Our target today is a response regulator receiver protein from Hyphomicrobiales, possibly a single domain of a longer chain. Receiver domains are the part of bacterial two-component signalling that accepts a phosphate on an aspartate.

The target chain reads: MNHPKTVAIVDDDMRLLESLRELLESVGYEVLTYPSGRHLVRSDGVARMDCLITDIGMPRLDGFALERLVGERRPEVPVFLITGRHELAEGRVVGDGMGHRIFRKPFDGQALLTAIDKALNNAERGNG

The binder is a 64-residue minibinder, a short leading loop followed by helices, and it begins as: PPPVTDEEFERVKQEMLAKRAKLLEVLKQGGDASRRYAAYTKFVEVQFNALREEYEAQKREEAA

Here is the predicted structure of the unmutated complex.
């Protein structure tokens, strides 16, 4: 049986976290969920994950800081950032996105699934 | 944060209602497709509920 890809999710909104887990599981991913970046970093999740989805508006260790940390340890892992209306209105997410994969709440779950699949397929080809 | 506009709220509400209506149809068929669609619909619903709470609080302040 093929080895499923593992997606890690970091978000302090537990309702969103669980609904996103169910969405990802419904299409065949293994899912790890964390209520904060510290929980992820203190776990074996960084080593196990093939993809990270993280909220950027978290206190203490925000999503940009987490993205940077993951980029140092696992540069091959695609990272998707989720932003709220507050962060967008303040201009924390600027211009052309600067190479970031960013989704604004509320966002289309199908668009996220498509983007994840594309990023994971591109990573395999790029390593090939 | 910017206020939720009536247009934005109505658009997201209609998307949620359309997903729920389609889910009822898909559930009659059963199987894996119905489970996937249920997860998708739940994700939309959770996001709509959060938006609705913000919108309704906003409308109460306007009415006061």
């Amino acid at each position: 049986m093929n080895h499923p890809k593992t997606v890690a999710i970091v978000d302090d909104d537990m309702r969103l976290l669980e609904s996103l887990r169910e969405l990802l599981e419904s299409v065949g991913y293994e899912v790890l969920t964390y209520p904060s970046g510290r929980h992820l970093v203190r776990s074996d999740g960084v080593a196990r994950m093939d993809c990270l989805i993280t909220d950027i508006g978290m206190p203490r260790l925000d999503g940009f800081a987490l993205e940077r940390l993951v980029g140092e340890r696992r540069p091959e892992v695609p990272v998707f950032l989720i932003t709220g209306r507050h962060e967008l209105a303040e201009g924390r997410v600027v211009g052309d996105g600067m190479g970031h994969r960013i989704f604004r709440k509320p966002f289309d779950g199908q668009a996220l699934l498509t983007a994840i699949d594309k990023a994971l397929n591109n990573a395999e080809r790029g390593n090939g | 944060p910017p206020p939720v506009t009536d247009e934005e709220f109505e658009r997201v509400k209609q998307e949620m209602l359309a997903k729920r209506a389609k889910l009822l149809e898909v559930l009659k068929q059963g199987g894996d497709a119905s489970r996937r669609y249920a997860a998708y619909t739940k994700f939309v619903e959770v996001q709509f509920n959060a938006l609705r709470e913000e919108y309704e609080a906003q409308k109460r302040e306007e009415a006061a």

The site on the target is a mixed surface. One helix offers Arg15, Leu16, Ser19, Leu20, Glu22, Leu23, Ser26 and Val27. Beside it lies a loop with Lys105, Pro106, Phe107 and Asp108, running into a helix with Gly109, Gln110 and Leu113. Arg85, His86 and Ala89 sit on another helix. So there are greasy patches, with charges of both signs around them. Most of the binder's contacts come from its second helix, and the leading loop reaches Arg85 and His86.

Every structure and every outcome here is computed, not measured, so when I say something binds better or worse, that is a prediction. Each variant is compared with the parent sequence, meaning the best design so far, and replaces it only if it is predicted to do better.

We begin with two swaps together: valine 4 to histidine, in the loop, and valine 46 to tyrosine, on the second helix. Val4 only grazes the target's Arg85, while Val46 sits against Arg15 and Ser19. Relative to the parent sequence, the pair is predicted to make the interaction with the target much weaker. The model can't settle on a way for this variant to dock, so there are no new contacts to read. Tyrosine's extra bulk at 46 may be part of the trouble, but the two swaps aren't separated. The parent stays.

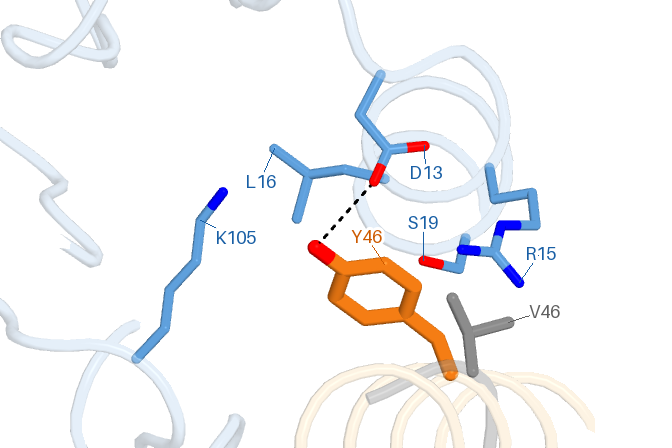
Close-up of valine 46 to tyrosine, old side chain gray and new one orange, with the target's Asp13, Arg15, Leu16, Ser19 and Lys105 in blue. Here and below, any dashes link polar atoms that lie close in one sampled model; the discussion ignores those that don't recur across predictions.

Next, arginine 36 to tyrosine, on the second helix. Arg36 has only a light brush with the target's Ser26. Once this swap is in the sequence, predicted affinity will be far lower. Again no docked arrangement can be trusted, and so little contact was at stake that the contacts don't explain the size of the drop. We keep the parent.

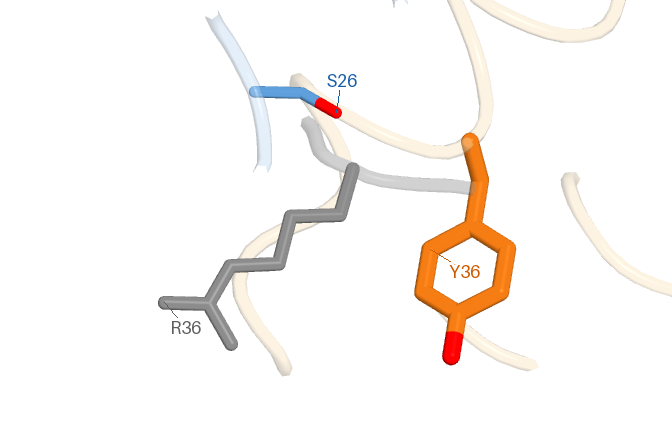
Close-up of arginine 36 to tyrosine, laid onto the earlier design's pose, with the target's Ser26.

Now phenylalanine 43 to proline. Phe43 is the greasy centre of the second helix, touching the target's Leu16, Ser19, Leu20, Leu23, Phe107 and Gly109. With proline there, the variant's engagement with the target likely fades, and by a large margin. The modelled complex loses its definition. Proline is a poor fit inside a helix and gives up the aromatic ring, so my inference is that both the helix and its greasy contact suffer. The parent is unchanged.

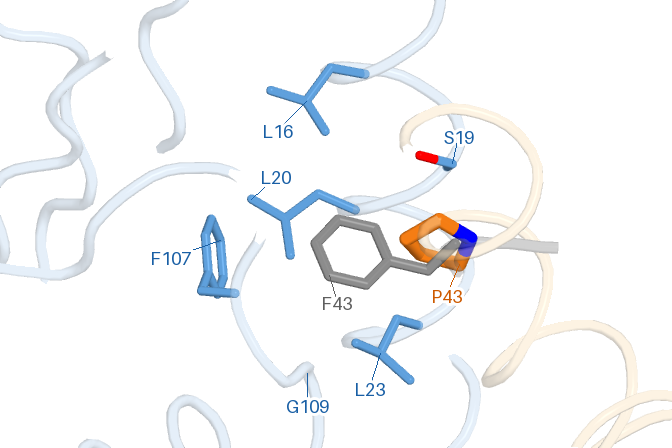
Close-up of phenylalanine 43 to proline, laid onto the earlier design's pose, with the target's Leu16, Ser19, Leu20, Leu23, Phe107 and Gly109.

Further along the same helix, alanine 50 to methionine. Ala50 has no steady contact with the target. This variant is a keeper: it is predicted to bind the target better, by a plain margin. Met50 now rests on the target's Asp13 and Leu16, and Val4 in the binder's loop settles on Arg85. The likely reason is size: a longer greasy side chain reaches Leu16 where alanine can't. Met50 joins the parent sequence.

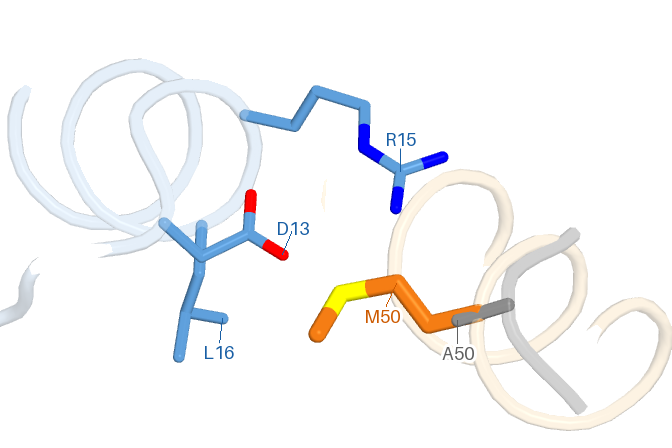
Close-up of alanine 50 to methionine, with the target's Asp13, Arg15 and Leu16.

With Met50 in place, we try alanine 39 to arginine. Ala39 lightly touches the target's Glu22, Leu23 and Ser26. Note that this swap is expected to weaken the complex with the target, plainly though not drastically. Arg39 lies against Leu23, and Tyr40 picks up Leu113. But Arg36 loses Ser26, Tyr40 loses its hydrogen bond to Asp108, and Met50 lets go of Leu16. A much larger side chain probably disturbs its neighbours here. Ala39 stays.

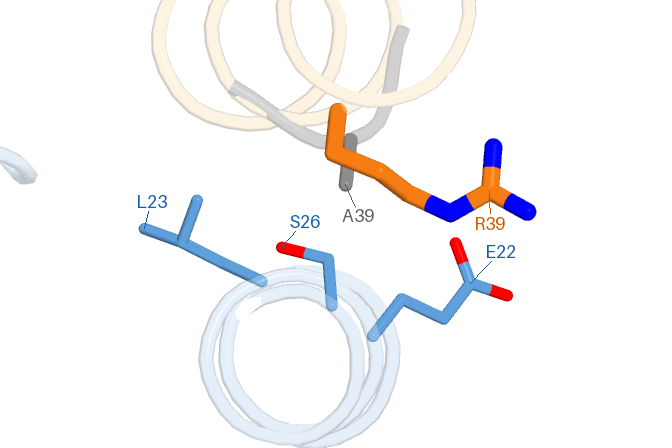
Close-up of alanine 39 to arginine, with the target's Glu22, Leu23 and Ser26.

Back to position 36, this time arginine to lysine. In the current parent, Arg36 lies against the target's Ser26 and Val27, and its side chain hydrogen-bonds to the backbone of Ser26. The thing to know about this swap is that it is predicted to leave the interaction with the target about where it was. Lys36 keeps Val27 but loses Ser26 and that hydrogen bond. The positive charge is the same, and the lost bond seems to count for little. Arg36 remains.

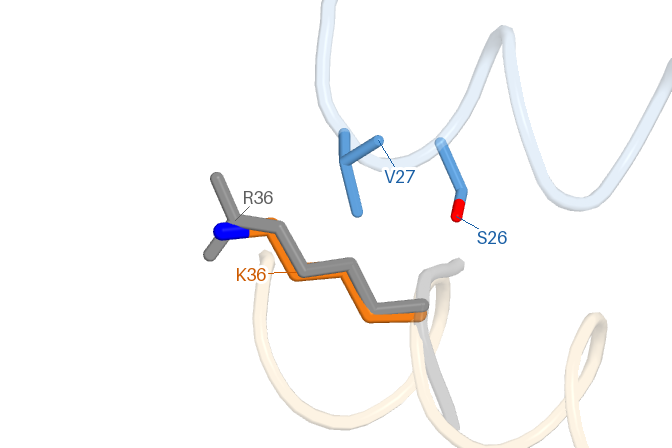
Close-up of arginine 36 to lysine, with the target's Ser26 and Val27.

Here come four swaps at once: proline 3 to aspartate, valine 12 to tryptophan, valine 46 to glutamine and glutamine 47 to valine. Pro3 hydrogen-bonds to Arg85 through its backbone, Val12 touches Pro106, and Val46 covers Arg15 and Ser19. Gln47 contacts Leu16 and Pro106, and its side chain bonds to the backbone of Phe107. Relative to the parent sequence, the set makes the predicted interaction much weaker. Asp3 keeps the backbone bond, Trp12 adds Phe107, and Gln46 holds both old contacts. Val47 keeps only Pro106; without a polar side chain, it can't replace glutamine's hydrogen bond. Met50 also loses Asp13, and Glu54 its salt bridge with Arg85. Which swap costs most is not isolated, and the set is dropped.

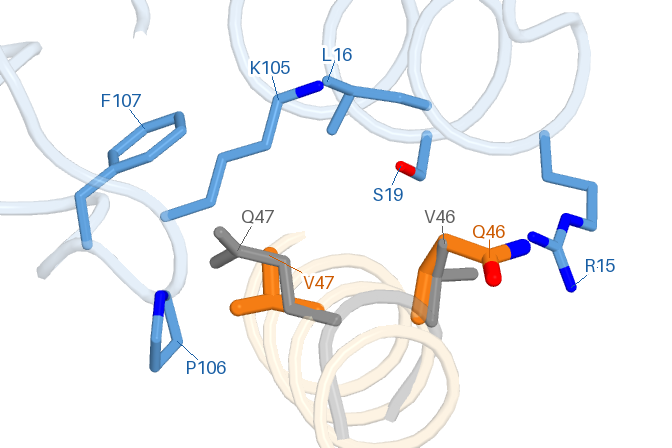
Close-up of glutamine 47 to valine and valine 46 to glutamine, with the target's Arg15, Leu16, Ser19, Lys105, Pro106 and Phe107.

Position 36 again, now arginine to phenylalanine. Arg36 still has Ser26 and Val27, plus the hydrogen bond to Ser26's backbone. Once phenylalanine is in the sequence, affinity is predicted to be higher, by a plain step. Phe36 gives up Ser26 and instead covers Leu23, Val27 and Leu113. Those are all greasy residues, so an aromatic ring plausibly suits them better than a charge does. Phe36 goes into the parent.

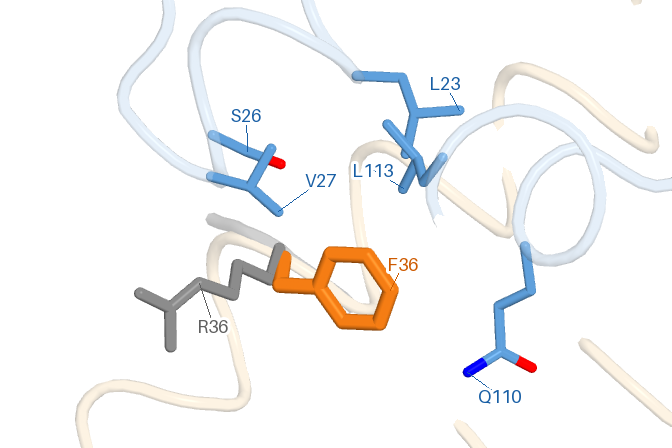
Close-up of arginine 36 to phenylalanine, with the target's Leu23, Ser26, Val27, Gln110 and Leu113.

If one ring fits, what about a bigger one? We take phenylalanine 36 to tryptophan, along with proline 1 to leucine. Phe36 covers Leu23, Val27 and Leu113, while Pro1 just skims His86. This variant's engagement with the target likely fades, by a plain amount. Leu1 does make firmer contact with His86, but Trp36 has only glancing contact with Leu23, Ser26, Val27 and Gln110. Tryptophan may simply be too large for this spot, though the two swaps came together. Phe36 and Pro1 stay.

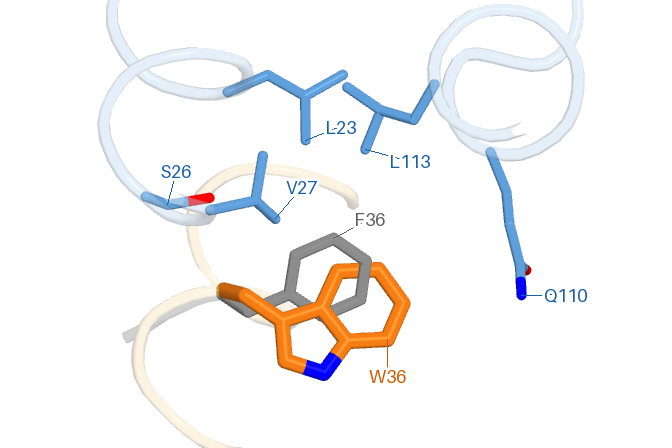
Close-up of phenylalanine 36 to tryptophan, with the target's Leu23, Ser26, Val27, Gln110 and Leu113.

Valine 46 to histidine comes next, on its own. Val46 rests on the target's Arg15 and Ser19. The variant is a drop: it is predicted to bind the target far worse. His46 stays on Arg15 and trades Ser19 for Leu16. Tyr40 gains a hydrogen bond to Gln110's backbone and Gln47 gains Phe107, but Glu53 loses its salt bridge with Arg15, Met50 loses Asp13, and Pro2 loses Ala89. A larger, polar side chain seems to unsettle this crowded patch. Val46 is retained.

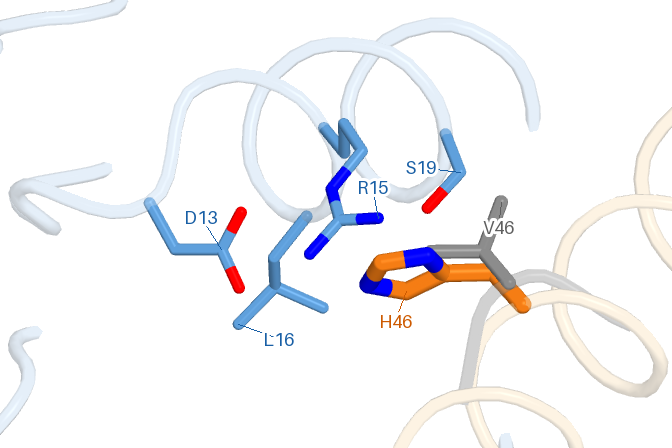
Close-up of valine 46 to histidine, with the target's Asp13, Arg15, Leu16 and Ser19.

Now valine 4 to methionine together with phenylalanine 36 to tyrosine. Val4 sits on Arg85; Phe36 sits on Leu23, Val27 and Leu113. Note that this pair is expected to strengthen the complex with the target, plainly. Met4 keeps Arg85, and Tyr36 keeps Leu23 and Val27 but not Leu113. Elsewhere, Met16 reaches Pro106 and Tyr40 bonds to Gln110's backbone, while Glu54 loses its salt bridge with Arg85. The gain can't be assigned to either swap. Still, the same tyrosine that fails in the starting design is tolerated here, so context matters. Both swaps are kept.

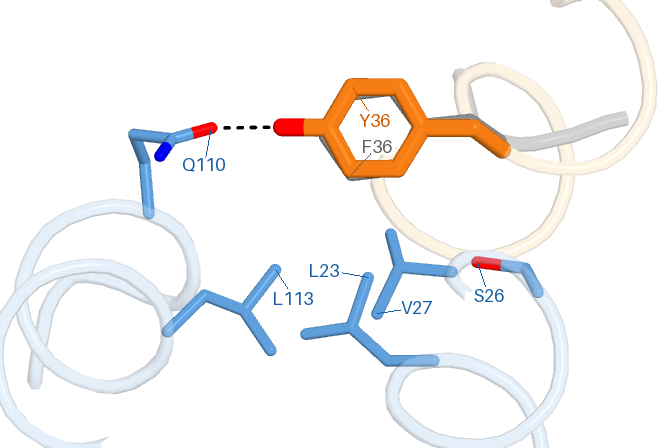
Close-up of phenylalanine 36 to tyrosine, with the target's Leu23, Ser26, Val27, Gln110 and Leu113.

Out near the tail, glutamate 61 to alanine. Glu61 has no steady contact with the target. The thing to know about this swap is that it is predicted to leave the interaction essentially alone. Ala61 doesn't reach the target either, which fits. The parent keeps its glutamate.

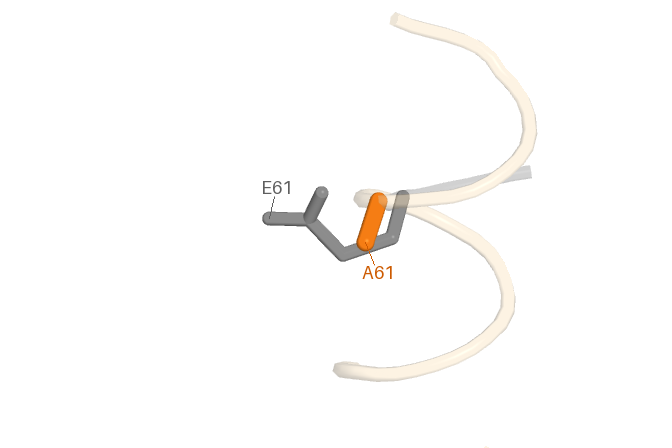
Close-up of glutamate 61 to alanine, with no target residue near enough to be drawn.

Another group of four: proline 1 to serine, tyrosine 40 to methionine, threonine 41 to valine and phenylalanine 43 to leucine. Pro1 touches His86, and Thr41 touches nothing on the target. Tyr40 covers Leu23, Gly109 and Gln110, with hydrogen bonds to Asp108 and to Gln110's backbone. Phe43 still has its six greasy-patch contacts. Relative to the parent sequence, the group makes the predicted interaction stronger, by a plain margin. Ser1 only skims His86 and Ala89. Met40 keeps the three contacts but neither hydrogen bond, and Leu43 keeps Ser19, Leu20 and Phe107. Tyr36 regains Leu113, Gln47 gains Phe107, and Val46 loses Ser19. The contact list doesn't explain the gain, and no single swap earns the credit. All four are carried forward.

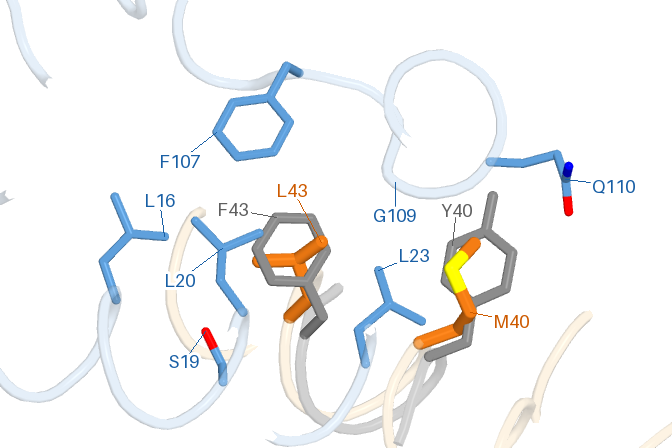
Close-up of phenylalanine 43 to leucine and tyrosine 40 to methionine, with the target's Leu16, Ser19, Leu20, Leu23, Phe107, Gly109 and Gln110.

On this new parent, glutamate 61 to alanine is tested again. Glu61 still stands clear of the target. Once the swap is in the sequence, predicted affinity will be about the same. Ala61 makes no contact, so there is little here for the interface to notice. Glu61 stays.

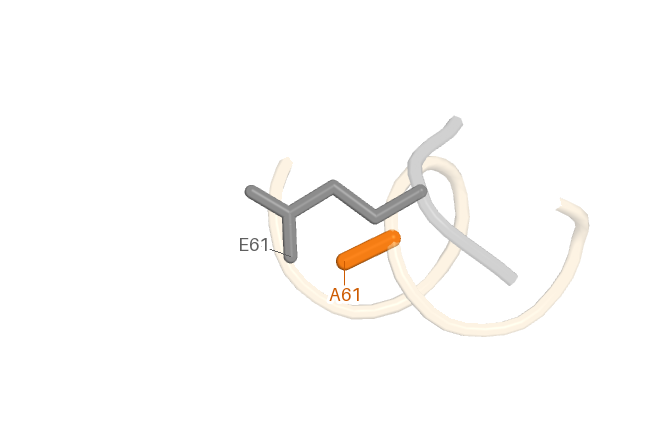
Close-up of glutamate 61 to alanine in the newer parent, with no target residue near enough to be drawn.

Four more together: serine 1 to asparagine, methionine 16 to leucine, lysine 19 to leucine and methionine 50 to glycine. Ser1 skims His86 and Ala89, Met16 touches Pro106, Lys19 forms a salt bridge with Asp108, and Met50 covers Asp13 and Leu16. This variant's engagement with the target likely fades, and heavily. No reliable docked model comes out. Leucine can't keep lysine's charge pairing and glycine has no side chain to offer Leu16, so either loss could contribute, but nothing separates them. The parent holds.

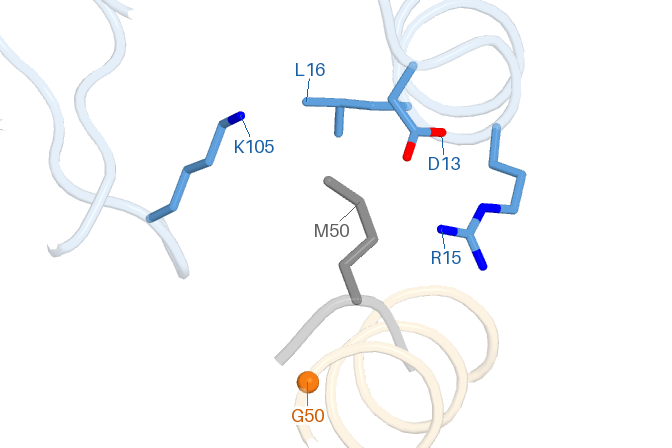
Close-up of methionine 50 to glycine, laid onto the earlier design's pose, with the target's Asp13, Arg15, Leu16 and Lys105.

Valine 44 to threonine is a gentler change, on the second helix but away from the target. Val44 has no steady contact there. The prediction is no clear gain and no clear loss. Thr44 makes no contact either, and the two side chains are similar in size. Val44 remains.

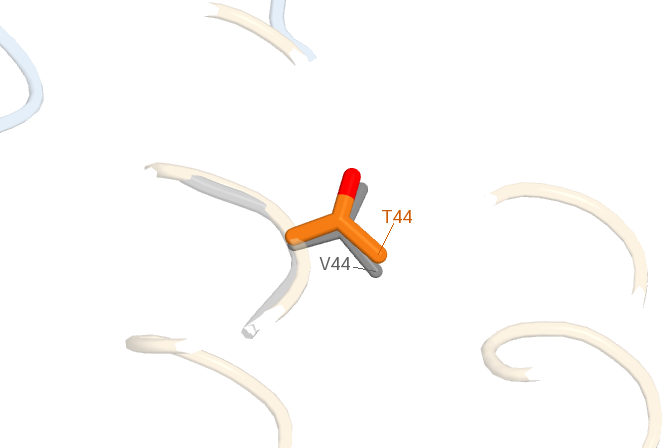
Close-up of valine 44 to threonine, with no target residue near enough to be drawn.

Proline 3 to aspartate returns, now with leucine 24 to lysine on the first helix. Pro3 barely meets Arg85, and Leu24 touches nothing on the target. Note that this pair is expected to leave the complex with the target about unchanged. Asp3 makes a hydrogen bond to Arg85 through its backbone, Val46 regains Ser19, and Lys24 stays out of contact. Those small gains evidently don't move the prediction. The parent is kept.

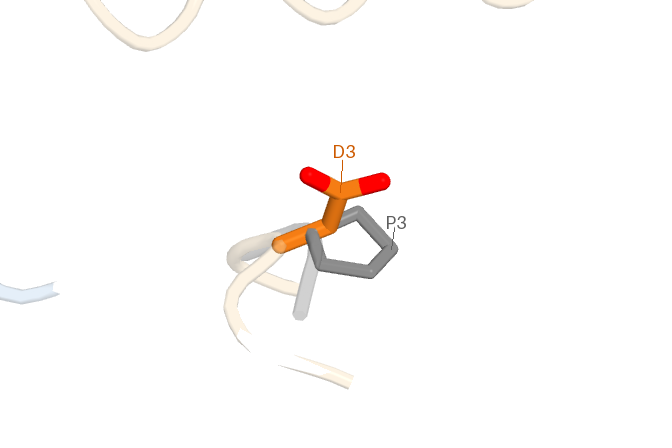
Close-up of proline 3 to aspartate, with no target residue near enough to be drawn.

Then tyrosine 36 to histidine, leucine 43 to lysine, glutamate 53 to aspartate and glutamate 54 to aspartate. Tyr36 covers Leu23, Val27 and Leu113 and hydrogen-bonds to Gln110. Leu43 covers Ser19, Leu20 and Phe107. Glu53 holds a salt bridge with Arg15, and Glu54 skirts Arg85 and His86. The thing to know about this set is that it is predicted to weaken the interaction severely. The docked arrangement becomes unreliable. A charged lysine facing Leu20 and Phe107 is a likely contributor, but the swaps aren't tested apart. None is adopted.

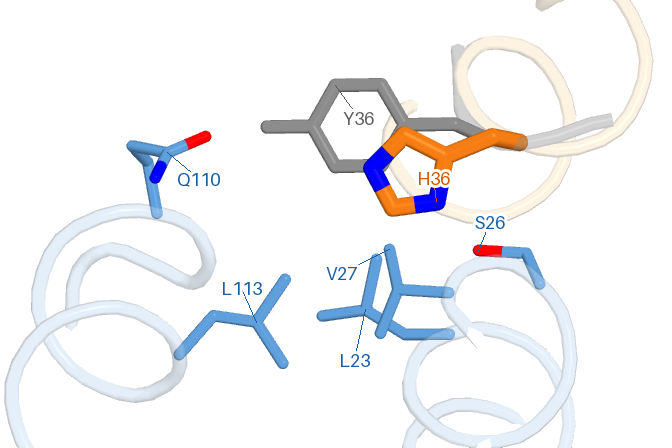
Close-up of tyrosine 36 to histidine, laid onto the earlier design's pose, with the target's Leu23, Ser26, Val27, Gln110 and Leu113.

And now serine 1 to lysine, lysine 19 to glutamate, glutamate 53 to leucine and glutamate 54 to leucine. Ser1 and Glu54 make only light contacts around Arg85 and His86, while Lys19 pairs with Asp108 and Glu53 with Arg15. Relative to the parent sequence, this set makes the predicted interaction much weaker. The whole binder shifts. Leu53 finds Asp13 and Leu16, Leu54 finds Pro106, and Leu43 adds Leu23 and Gly109, but Lys1 and Glu19 touch nothing steadily. Met4 loses Arg85, Met16 loses Pro106, and Arg35 loses Ser26. Both salt bridges are gone, and Glu19 would put a negative charge near Asp108, which probably hurts. The parent stands.

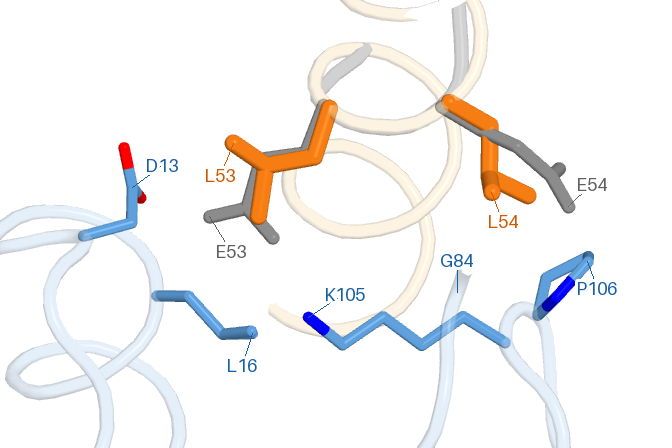
Close-up of glutamate 53 to leucine and glutamate 54 to leucine, the old binder laid onto the new pose, with the target's Asp13, Leu16, Gly84, Lys105 and Pro106.

That leaves the parent from the serine 1, methionine 40, valine 41 and leucine 43 group as the best design overall, predicted to bind far better than the starting one. It also carries Met4, Tyr36 and Met50, and it reads: SPPMTDEEFERVKQEMLAKRAKLLEVLKQGGDASRYYAAMVKLVEVQFNMLREEYEAQKREEAA

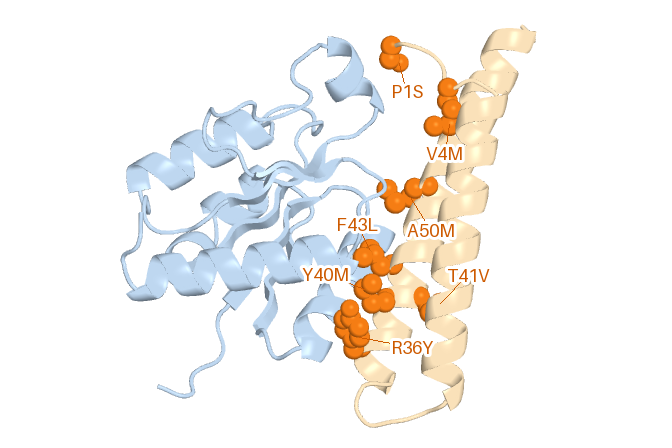
The whole final complex, target pale blue and binder pale orange, with the side chains that differ from the start shown as orange spheres.

So what does this target want from a binder? The predictions favor a second helix with a greasy face. Position 36 favors a phenylalanine or tyrosine over Leu23 and Val27, though tyrosine fails in the starting design, and tryptophan does worse in a pair. Position 43 wants a greasy, helix-friendly residue: phenylalanine and leucine both serve, proline fails, and lysine sits in a failing group. Position 50 favors methionine, reaching Leu16. Methionine at 40 and at 4 belongs to winning combinations, without separate proof.

Around that face, keep things compact and matched in charge. Position 46 favors valine; histidine alone is costly, and tyrosine and glutamine appear only in losing sets. Position 39 favors alanine over arginine. Lys19 facing Asp108, Lys42 facing Glu22, Glu53 facing Arg15 and Glu8 facing Arg85 are all modelled as salt bridges. Sets that remove the pairs at 19 or 53 do badly, though other swaps share the blame. Gln47, bonded to Phe107's backbone, also looks worth keeping. Positions 44 and 61, which don't touch the target, look free to vary, at least for the swaps tried here.